The target is a DUF5666 domain-containing protein from Roseovarius. The site is a patch of beta strands and neighbouring loops, and the binder is a nanobody of 116 residues.

Target sequence: MFRGTILYFSDDGGVAHIWCAKAGNPLFRARASDFPDLWPDLRVGMVVTVVGSTGTDEAQTVVTLEIAPQDEG

Starting nanobody sequence: QVQLQESGGGLVQAGGSLRLSCVASGRFSGIDLSVWFRQAPGKERKFVAAIEGGGTLYAESVKGRFTISRDNAKNTVHLQMNSLKPEDTAVYYCHSRDGGTLRQYWGKGTQVTVSS

Structure prediction before any mutation:
Amino acid sequence: MFRGTILYFSDDGGVAHIWCAKAGNPLFRARASDFPDLWPDLRVGMVVTVVGSTGTDEAQTVVTLEIAPQDEG
Amino acid sequence: QVQLQESGGGLVQAGGSLRLSCVASGRFSGIDLSVWFRQAPGKERKFVAAIEGGGTLYAESVKGRFTISRDNAKNTVHLQMNSLKPEDTAVYYCHSRDGGTLRQYWGKGTQVTVSS
């Protein structure tokens, strides 16, 4: 389980690219098709908690995605 | 509160260089992630480059031409932009995260215009 930041979305908005600096392969991809209920709430710069799939390391696909609590002040 | 201030934008001829700076001020534990985004007129804001924990990431369109770096002593993030093209014309925004609070901040942007 890693904490990451949404850096950008793909051109069609169907993939979010999440930077998890402490992971060995730090760039994760979350797909809108996997998270349809959460997707409207996602924004660039948002801190999220991710779990990636097992398998090849070329592109880590997110299998669990939660928005991390923000410090409201 | 943290304030981010971009500077270094301007008008430059194609092939030229600019160095953008983003200075963090106010009360914070430490900026651990900084990202440059840019937005051309009528287009969506797009990722340019990111730096966190010594690691860097670049958009494919800027690899080899732009370099992101940090000066921790001055709480400043830089974007060195070389070999500028008219397609690089945009407002460049600094985005940073305080590692202690995880609060996120945006600057107001600096205009970069690359003439042919």

Numbering is sequential along each chain and follows no antibody scheme. All structures and outcomes here are computed predictions that have not been tested in the laboratory.

At the start, the binder's Leu33 in CDR1 rests on target Thr5, while Glu52 and Leu57 in CDR2 lie against target Trp19. CDR3 reaches the target's Arg3, Thr5 and Gly45, and the framework's Phe37 and Phe47 cover target Leu7. Every edit is made in the binder, on the running best, which at first is this starting design.

With tyrosine in place of Leu33 in CDR1, is predicted binding increased, decreased or unchanged? Increased, by a large margin. Leucine only rests against target Thr5. Tyrosine keeps that contact, adds a hydrogen bond to Thr5 and reaches target Trp19 and Ala21. The pose shifts, bringing the binder's Phe37 onto target Thr5 and Gly45 and moving its Glu52 from target Ala21 to Pro26. A ring tipped with a hydroxyl seems well suited to a surface that mixes nonpolar side chains with a threonine. This variant becomes the running best.

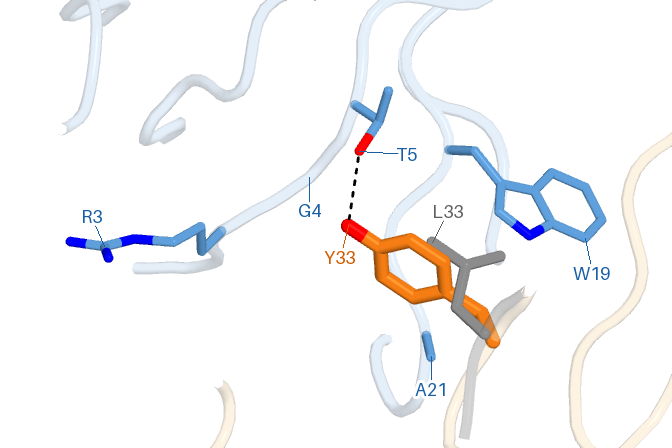
Tyrosine in place of Leu33 near target Thr5, Trp19 and Ala21, with the old binder laid onto the new pose, the old side chain gray, the new one orange and target residues blue. Dashes in these pictures mark polar contacts in a single prediction; the description keeps to bonds found in a majority of the models.

What is the verdict on arginine in place of Glu52, serine in place of Gly54 and valine in place of Leu57, all in CDR2: tighter, looser or the same? Much looser, in the prediction. Arg52 stays on target Trp19, trades Pro26 for Ala21 and hydrogen bonds to the backbone of Cys20. Position 54 has no lasting contact either way, and the shorter Val57 loses target Leu27. Lost nonpolar contact may outweigh the new bond, but the edits cannot be judged separately, and none is kept.

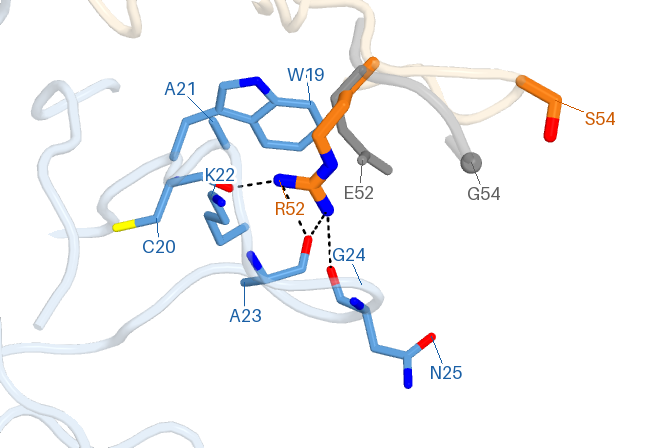
Arginine in place of Glu52 and serine in place of Gly54, beside the target stretch from Trp19 to Asn25.

Does tyrosine in place of Ser34 in CDR1 weaken or strengthen predicted binding? It weakens it. Serine grazes target Trp19, whereas tyrosine finds no steady partner, and the binder's Glu52 slips off target Pro26. The ring may disturb its neighbours while adding nothing to the interface. Ser34 stays.

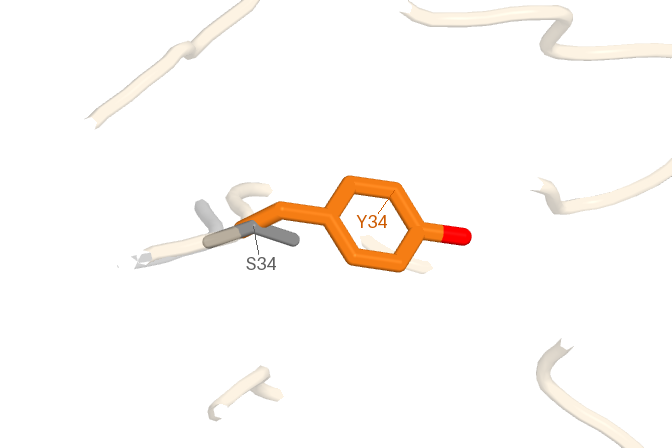
Tyrosine in place of Ser34, with no target residue near enough to be drawn.

With lysine in place of Arg103 in CDR3, is modelled binding increased, decreased or unchanged? Essentially unchanged. Arginine lies against target Glu72, and lysine against the adjacent Asp71. Either way a long positive side chain meets the target's acidic tail, which may explain the tolerance. The running best keeps Arg103.

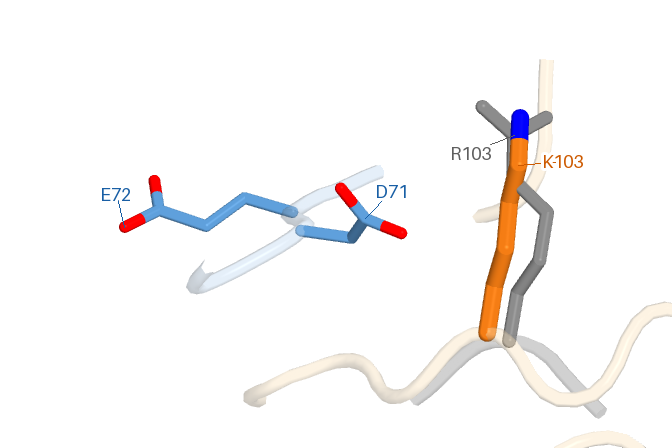
Lysine in place of Arg103, near target Asp71 and Glu72.

Is binding expected to be tighter, looser or the same with isoleucine in place of Leu57 in CDR2? Looser. Both side chains touch target Trp19 and Leu27, although the binder's Glu52 moves from target Pro26 to Ala21. Branching nearer the backbone might alter how the loop sits, but the contacts at position 57 do not explain the loss. Leucine remains.

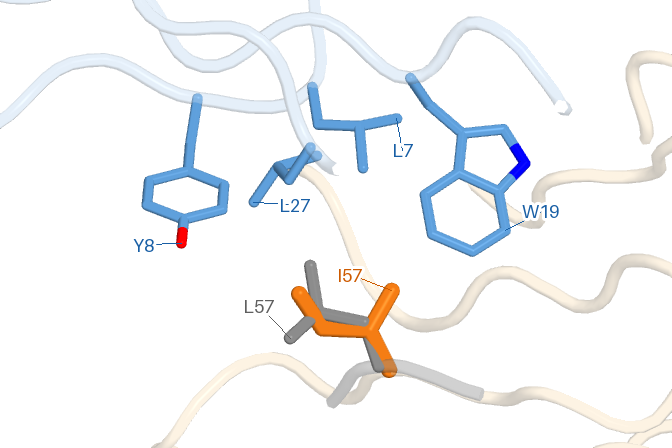
Isoleucine in place of Leu57, with target Leu7, Tyr8, Trp19 and Leu27.

Does methionine in place of Ser34 weaken or strengthen computed binding? It weakens it greatly. Serine's faint touch on target Trp19 gives way to no stable contact. Elsewhere, the binder's Phe37 leaves target Leu7 and its Glu52 leaves target Pro26. Since both a flexible chain and a rigid ring fare worse here, the position probably has room only for something small. The edit is dropped.

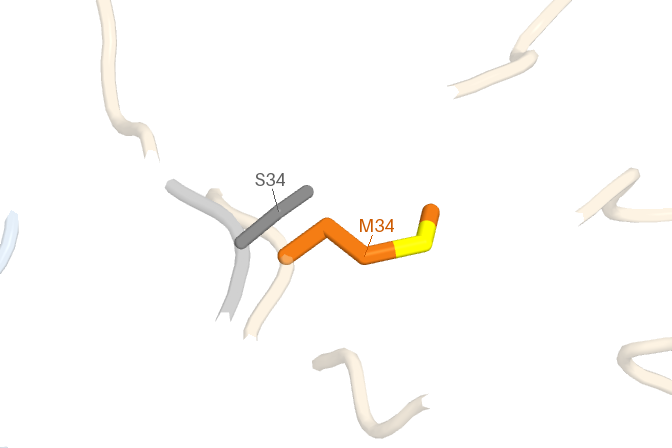
Methionine in place of Ser34, with no target residue close enough to show.

Take threonine in place of Val35 in CDR1, asparagine in place of Gly55 in CDR2 and phenylalanine in place of Tyr105 in CDR3: is predicted binding increased, decreased or unchanged? Sharply decreased. In the running best, Val35 sits on target Leu7, Gly55 brushes Trp19, and Tyr105 lies along Glu72 and Gly73. The variant cannot be placed reliably on the target, so there are no new contacts to interpret. A polar threonine beside Leu7 could be costly, but that is conjecture. All three edits are left behind.

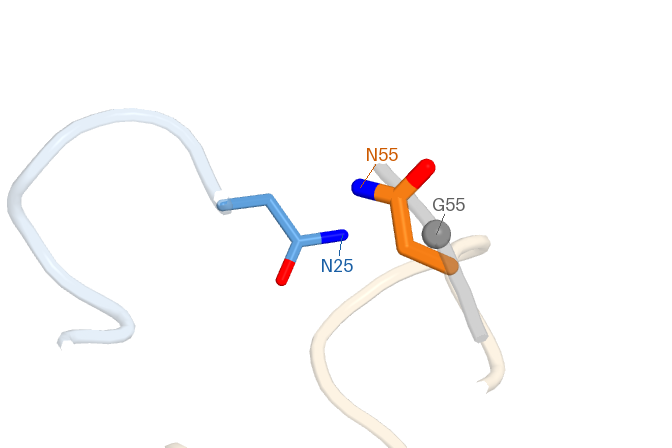
Asparagine in place of Gly55, near target Asn25.

What is the verdict on glutamate in place of Asp32, leucine in place of Tyr33 and leucine in place of Glu52: tighter, looser or the same? Far looser, as modelled. In CDR1, Glu32 settles onto target Ala21, while Leu33 keeps only Trp19, giving up Ala21 and all contact with Thr5. In CDR2, Leu52 leaves target Pro26 but touches Trp19, Ala21 and Asn25, with a hydrogen bond from its backbone to Asn25. Undoing the earlier gain at position 33 is a likely cause, though it is not isolated here. The running best stands.

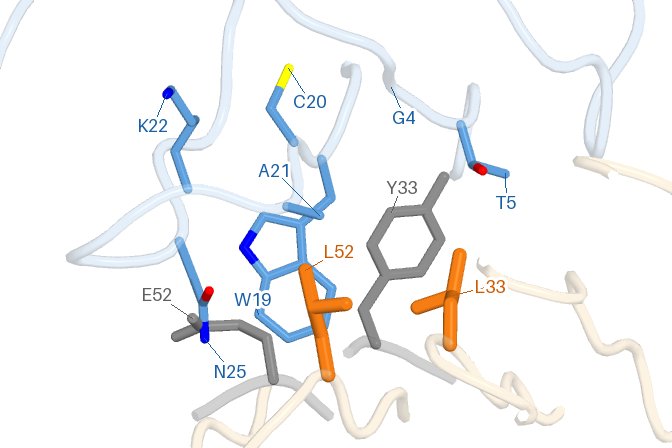
Leucine in place of both Tyr33 and Glu52, with target Thr5, Trp19, Ala21 and Asn25.

Does phenylalanine in place of Leu57 weaken or strengthen predicted binding? It weakens it. The ring retains target Trp19 and Leu27 and adds Leu7 and Tyr8, so the contacts alone do not account for the result. A rigid ring may fit awkwardly even while touching more of the target. The edit is not kept.

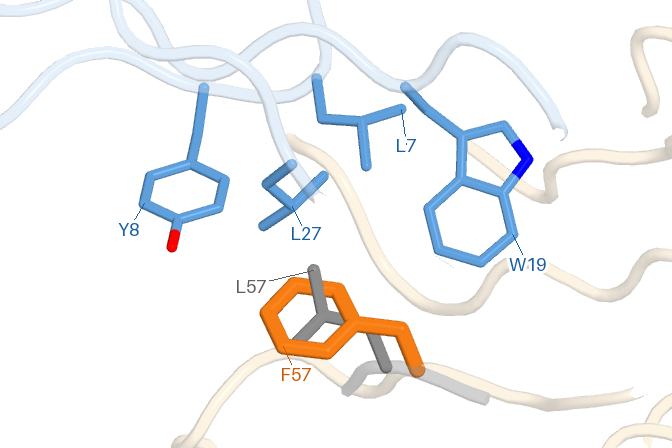
Phenylalanine in place of Leu57, among target Leu7, Tyr8, Trp19 and Leu27.

With phenylalanine in place of Tyr33, threonine in place of Ile51 in CDR2 and proline in place of Gly99 in CDR3, is computed binding increased, decreased or unchanged? Greatly decreased. Phe33 still meets target Thr5 and Trp19, but loses Ala21 and has no hydroxyl to bond with Thr5. Thr51 lacks isoleucine's light touch on Trp19, and position 99 holds no steady contact before or after. The binder's Arg97 also loses its hydrogen bond to the backbone of target Arg3. The missing hydroxyl, a more polar position 51 or a stiffer CDR3 could each contribute, and none of the edits goes forward.

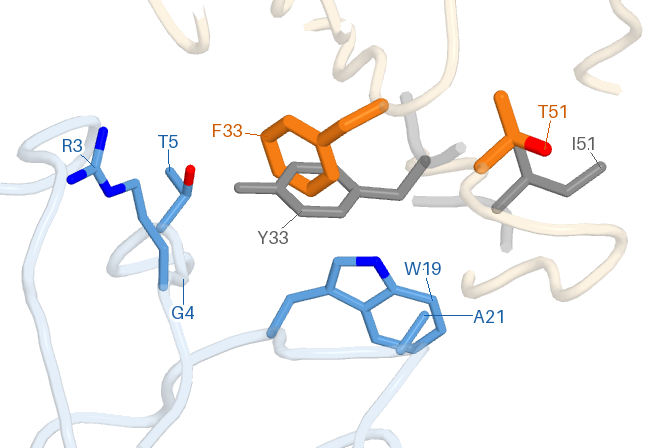
Phenylalanine in place of Tyr33 and threonine in place of Ile51, with target Arg3, Thr5, Trp19 and Ala21.

Is binding predicted to be tighter, looser or the same with tryptophan in place of Tyr33? Much looser. Tryptophan reaches target Trp19 and Ala21 but neither touches nor hydrogen bonds to Thr5, and the binder's Phe37 comes away from Thr5 too. An aromatic ring alone is apparently not enough, and this larger one holds its polar group in a different place. Tyr33 stays.

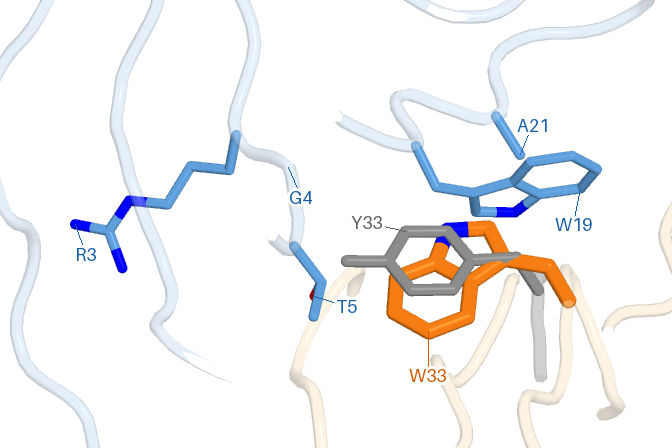
Tryptophan in place of Tyr33, near target Thr5, Trp19 and Ala21.

Does serine in place of Gln104 in CDR3 weaken or strengthen modelled binding? It strengthens it. Glutamine leans on target Val47, whereas serine forms a backbone-to-backbone hydrogen bond with target Glu72. The binder's Asp32, Tyr33 and Arg97 also gain contact with target Ala21, Gly4 and Arg3, respectively. Because the new bond uses the backbone, the benefit may come from a smaller side chain letting the chains draw closer. This variant, carrying Tyr33 and Ser104, becomes the running best.

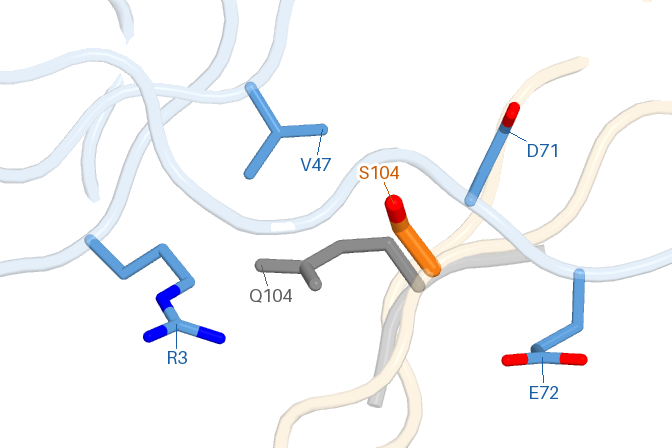
Serine in place of Gln104, with target Arg3, Val47, Asp71 and Glu72.

Take arginine in place of Ile51, tyrosine in place of Leu57 and asparagine in place of Gly99: is expected binding increased, decreased or unchanged? Decreased, by a large margin. Arg51 only skims target Trp19, as isoleucine does, Tyr57 adds target Leu7, and Asn99 loses a glancing contact with target Lys22. The binder's Tyr33 loses target Cys20 and its hydrogen bond to the Thr5 backbone. Added bulk in CDR2 may unsettle CDR1, though no single edit can be blamed. The variant is set aside.

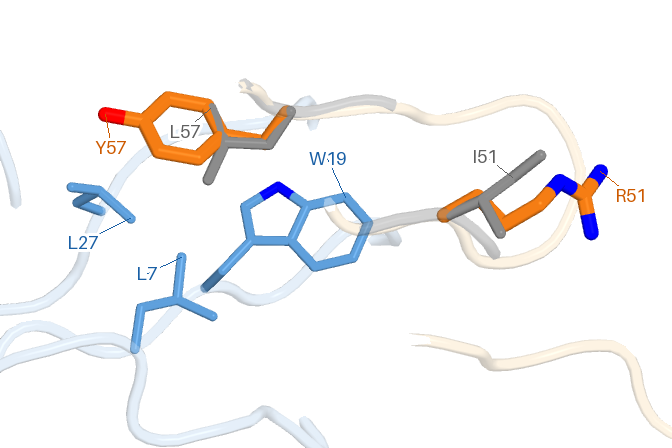
Tyrosine in place of Leu57 and arginine in place of Ile51 near target Leu7, Trp19 and Leu27, with the old binder laid onto the new pose.

What is the verdict on leucine in place of Tyr33, leucine in place of Glu52 and arginine in place of Leu57: tighter, looser or the same? Far looser, by prediction. The pose shifts, and Leu33 merely grazes the target where tyrosine was closely packed and hydrogen bonded. Leu52 keeps target Trp19 but loses Pro26, and the binder's Phe37 leaves target Thr5 and Leu7. Arg57 gains target Leu7 and a hydrogen bond to the Asn25 backbone, which apparently cannot offset these losses. Nothing is carried forward.

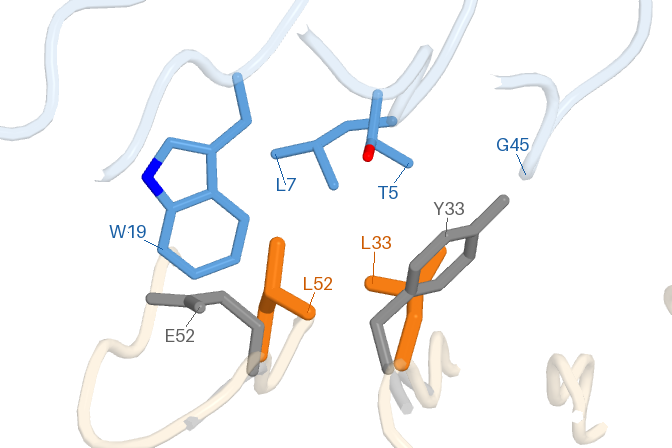
Leucine in place of both Tyr33 and Glu52 near target Thr5, Leu7, Trp19 and Gly45, with the old binder laid onto the new pose.

Do arginine in place of Glu52, phenylalanine in place of Gly55 and lysine in place of Leu57 weaken or strengthen predicted binding? Together they strengthen it. Arg52 keeps target Trp19 and Pro26, adds Ala21 and Lys22, and hydrogen bonds to the Lys22 backbone. Where glycine hardly reaches target Trp19, Phe55 covers it along with Gly24, Asn25 and Pro26. Lys57 stays on Trp19 and trades target Leu27 for contact and a hydrogen bond with Tyr8. CDR2 thus seems to wrap the target loop more fully. Arg52 also appears in an earlier, much poorer variant, so the credit belongs to the combination, and all three edits enter the running best.

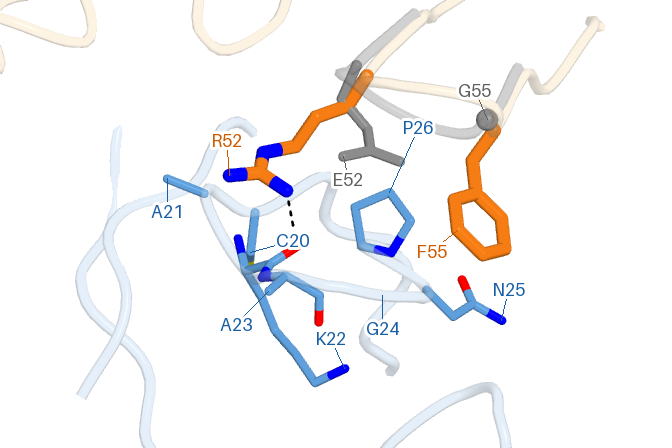
Arginine in place of Glu52 and phenylalanine in place of Gly55, along the target stretch from Cys20 to Pro26.

With phenylalanine in place of Tyr33 as the only edit, is computed binding increased, decreased or unchanged? Greatly decreased. The ring still contacts target Thr5, Trp19, Cys20 and Ala21, but the hydrogen bonds to Thr5 and the contact with Gly4 disappear. The backbone of the binder's Ile51 also loses its bond to target Trp19. Only a hydroxyl has been removed, making this the clearest evidence that it helps anchor the interface. Tyrosine is retained.

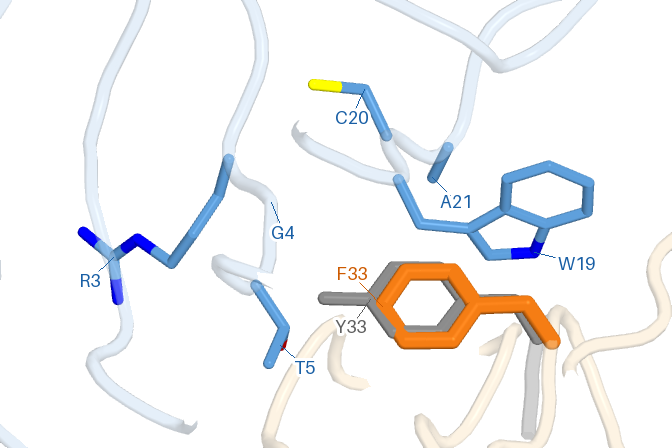
Phenylalanine in place of Tyr33, with target Gly4, Thr5, Trp19, Cys20 and Ala21.

Is modelled binding tighter, looser or the same with alanine in place of Asp32, lysine in place of Arg103 and arginine in place of Tyr105? About the same. Ala32 has a fainter contact with target Ala21, while Lys103 and Arg105 preserve the contacts with target Asp71 and Gly73. These positions seem tolerant, although opposing effects could be cancelling. The running best does not change.

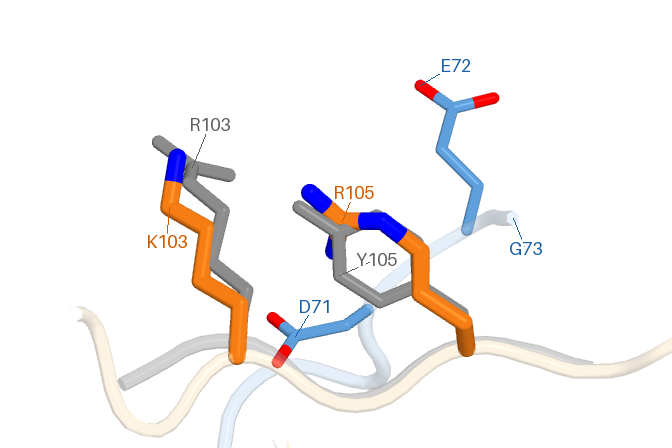
Arginine in place of Tyr105 and lysine in place of Arg103, beside target Asp71, Glu72 and Gly73.

The best design overall carries Tyr33, Arg52, Phe55, Lys57 and Ser104. It is predicted to bind far better than the starting nanobody, and its interface is modelled with confidence.

Final sequence: QVQLQESGGGLVQAGGSLRLSCVASGRFSGIDYSVWFRQAPGKERKFVAAIRGGFTKYAESVKGRFTISRDNAKNTVHLQMNSLKPEDTAVYYCHSRDGGTLRSYWGKGTQVTVSS

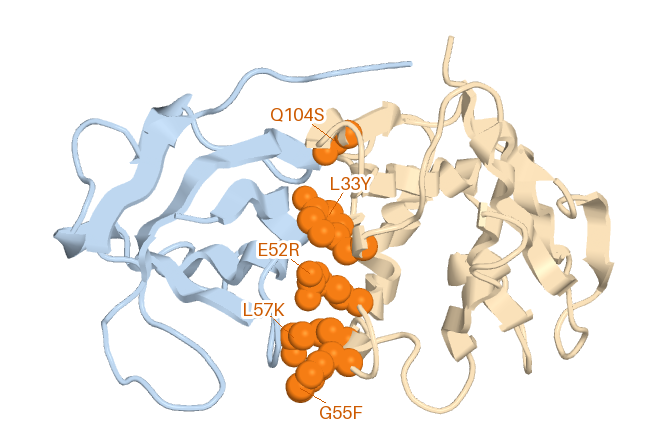
The whole final complex, with the target pale blue, the binder pale orange and the side chains that differ from the start as orange spheres.

Above all, the predictions favor tyrosine at binder position 33, with its ring against target Trp19 and Ala21 and hydrogen bonds to Thr5. In CDR2 they favor Arg52, Phe55 and Lys57 as a set: long hydrogen bond donors flanking an aromatic ring, which together cover target Trp19, the loop after it and Tyr8. The binder's nonpolar Val35, Phe37, Phe47, Ala50 and Trp106 cover the patch around target Leu7, Val44 and Gly45. A small serine is favored over glutamate's amide cousin, glutamine, at position 104, though its bond to target Glu72 is not among the final contacts, and positions 32, 103 and 105 appear to allow some variety.

The predictions argue against leucine, phenylalanine or tryptophan at position 33, bulky side chains at 34, and isoleucine or phenylalanine at 57. Added contacts are most promising when they leave the binder's Tyr33 seated on target Thr5.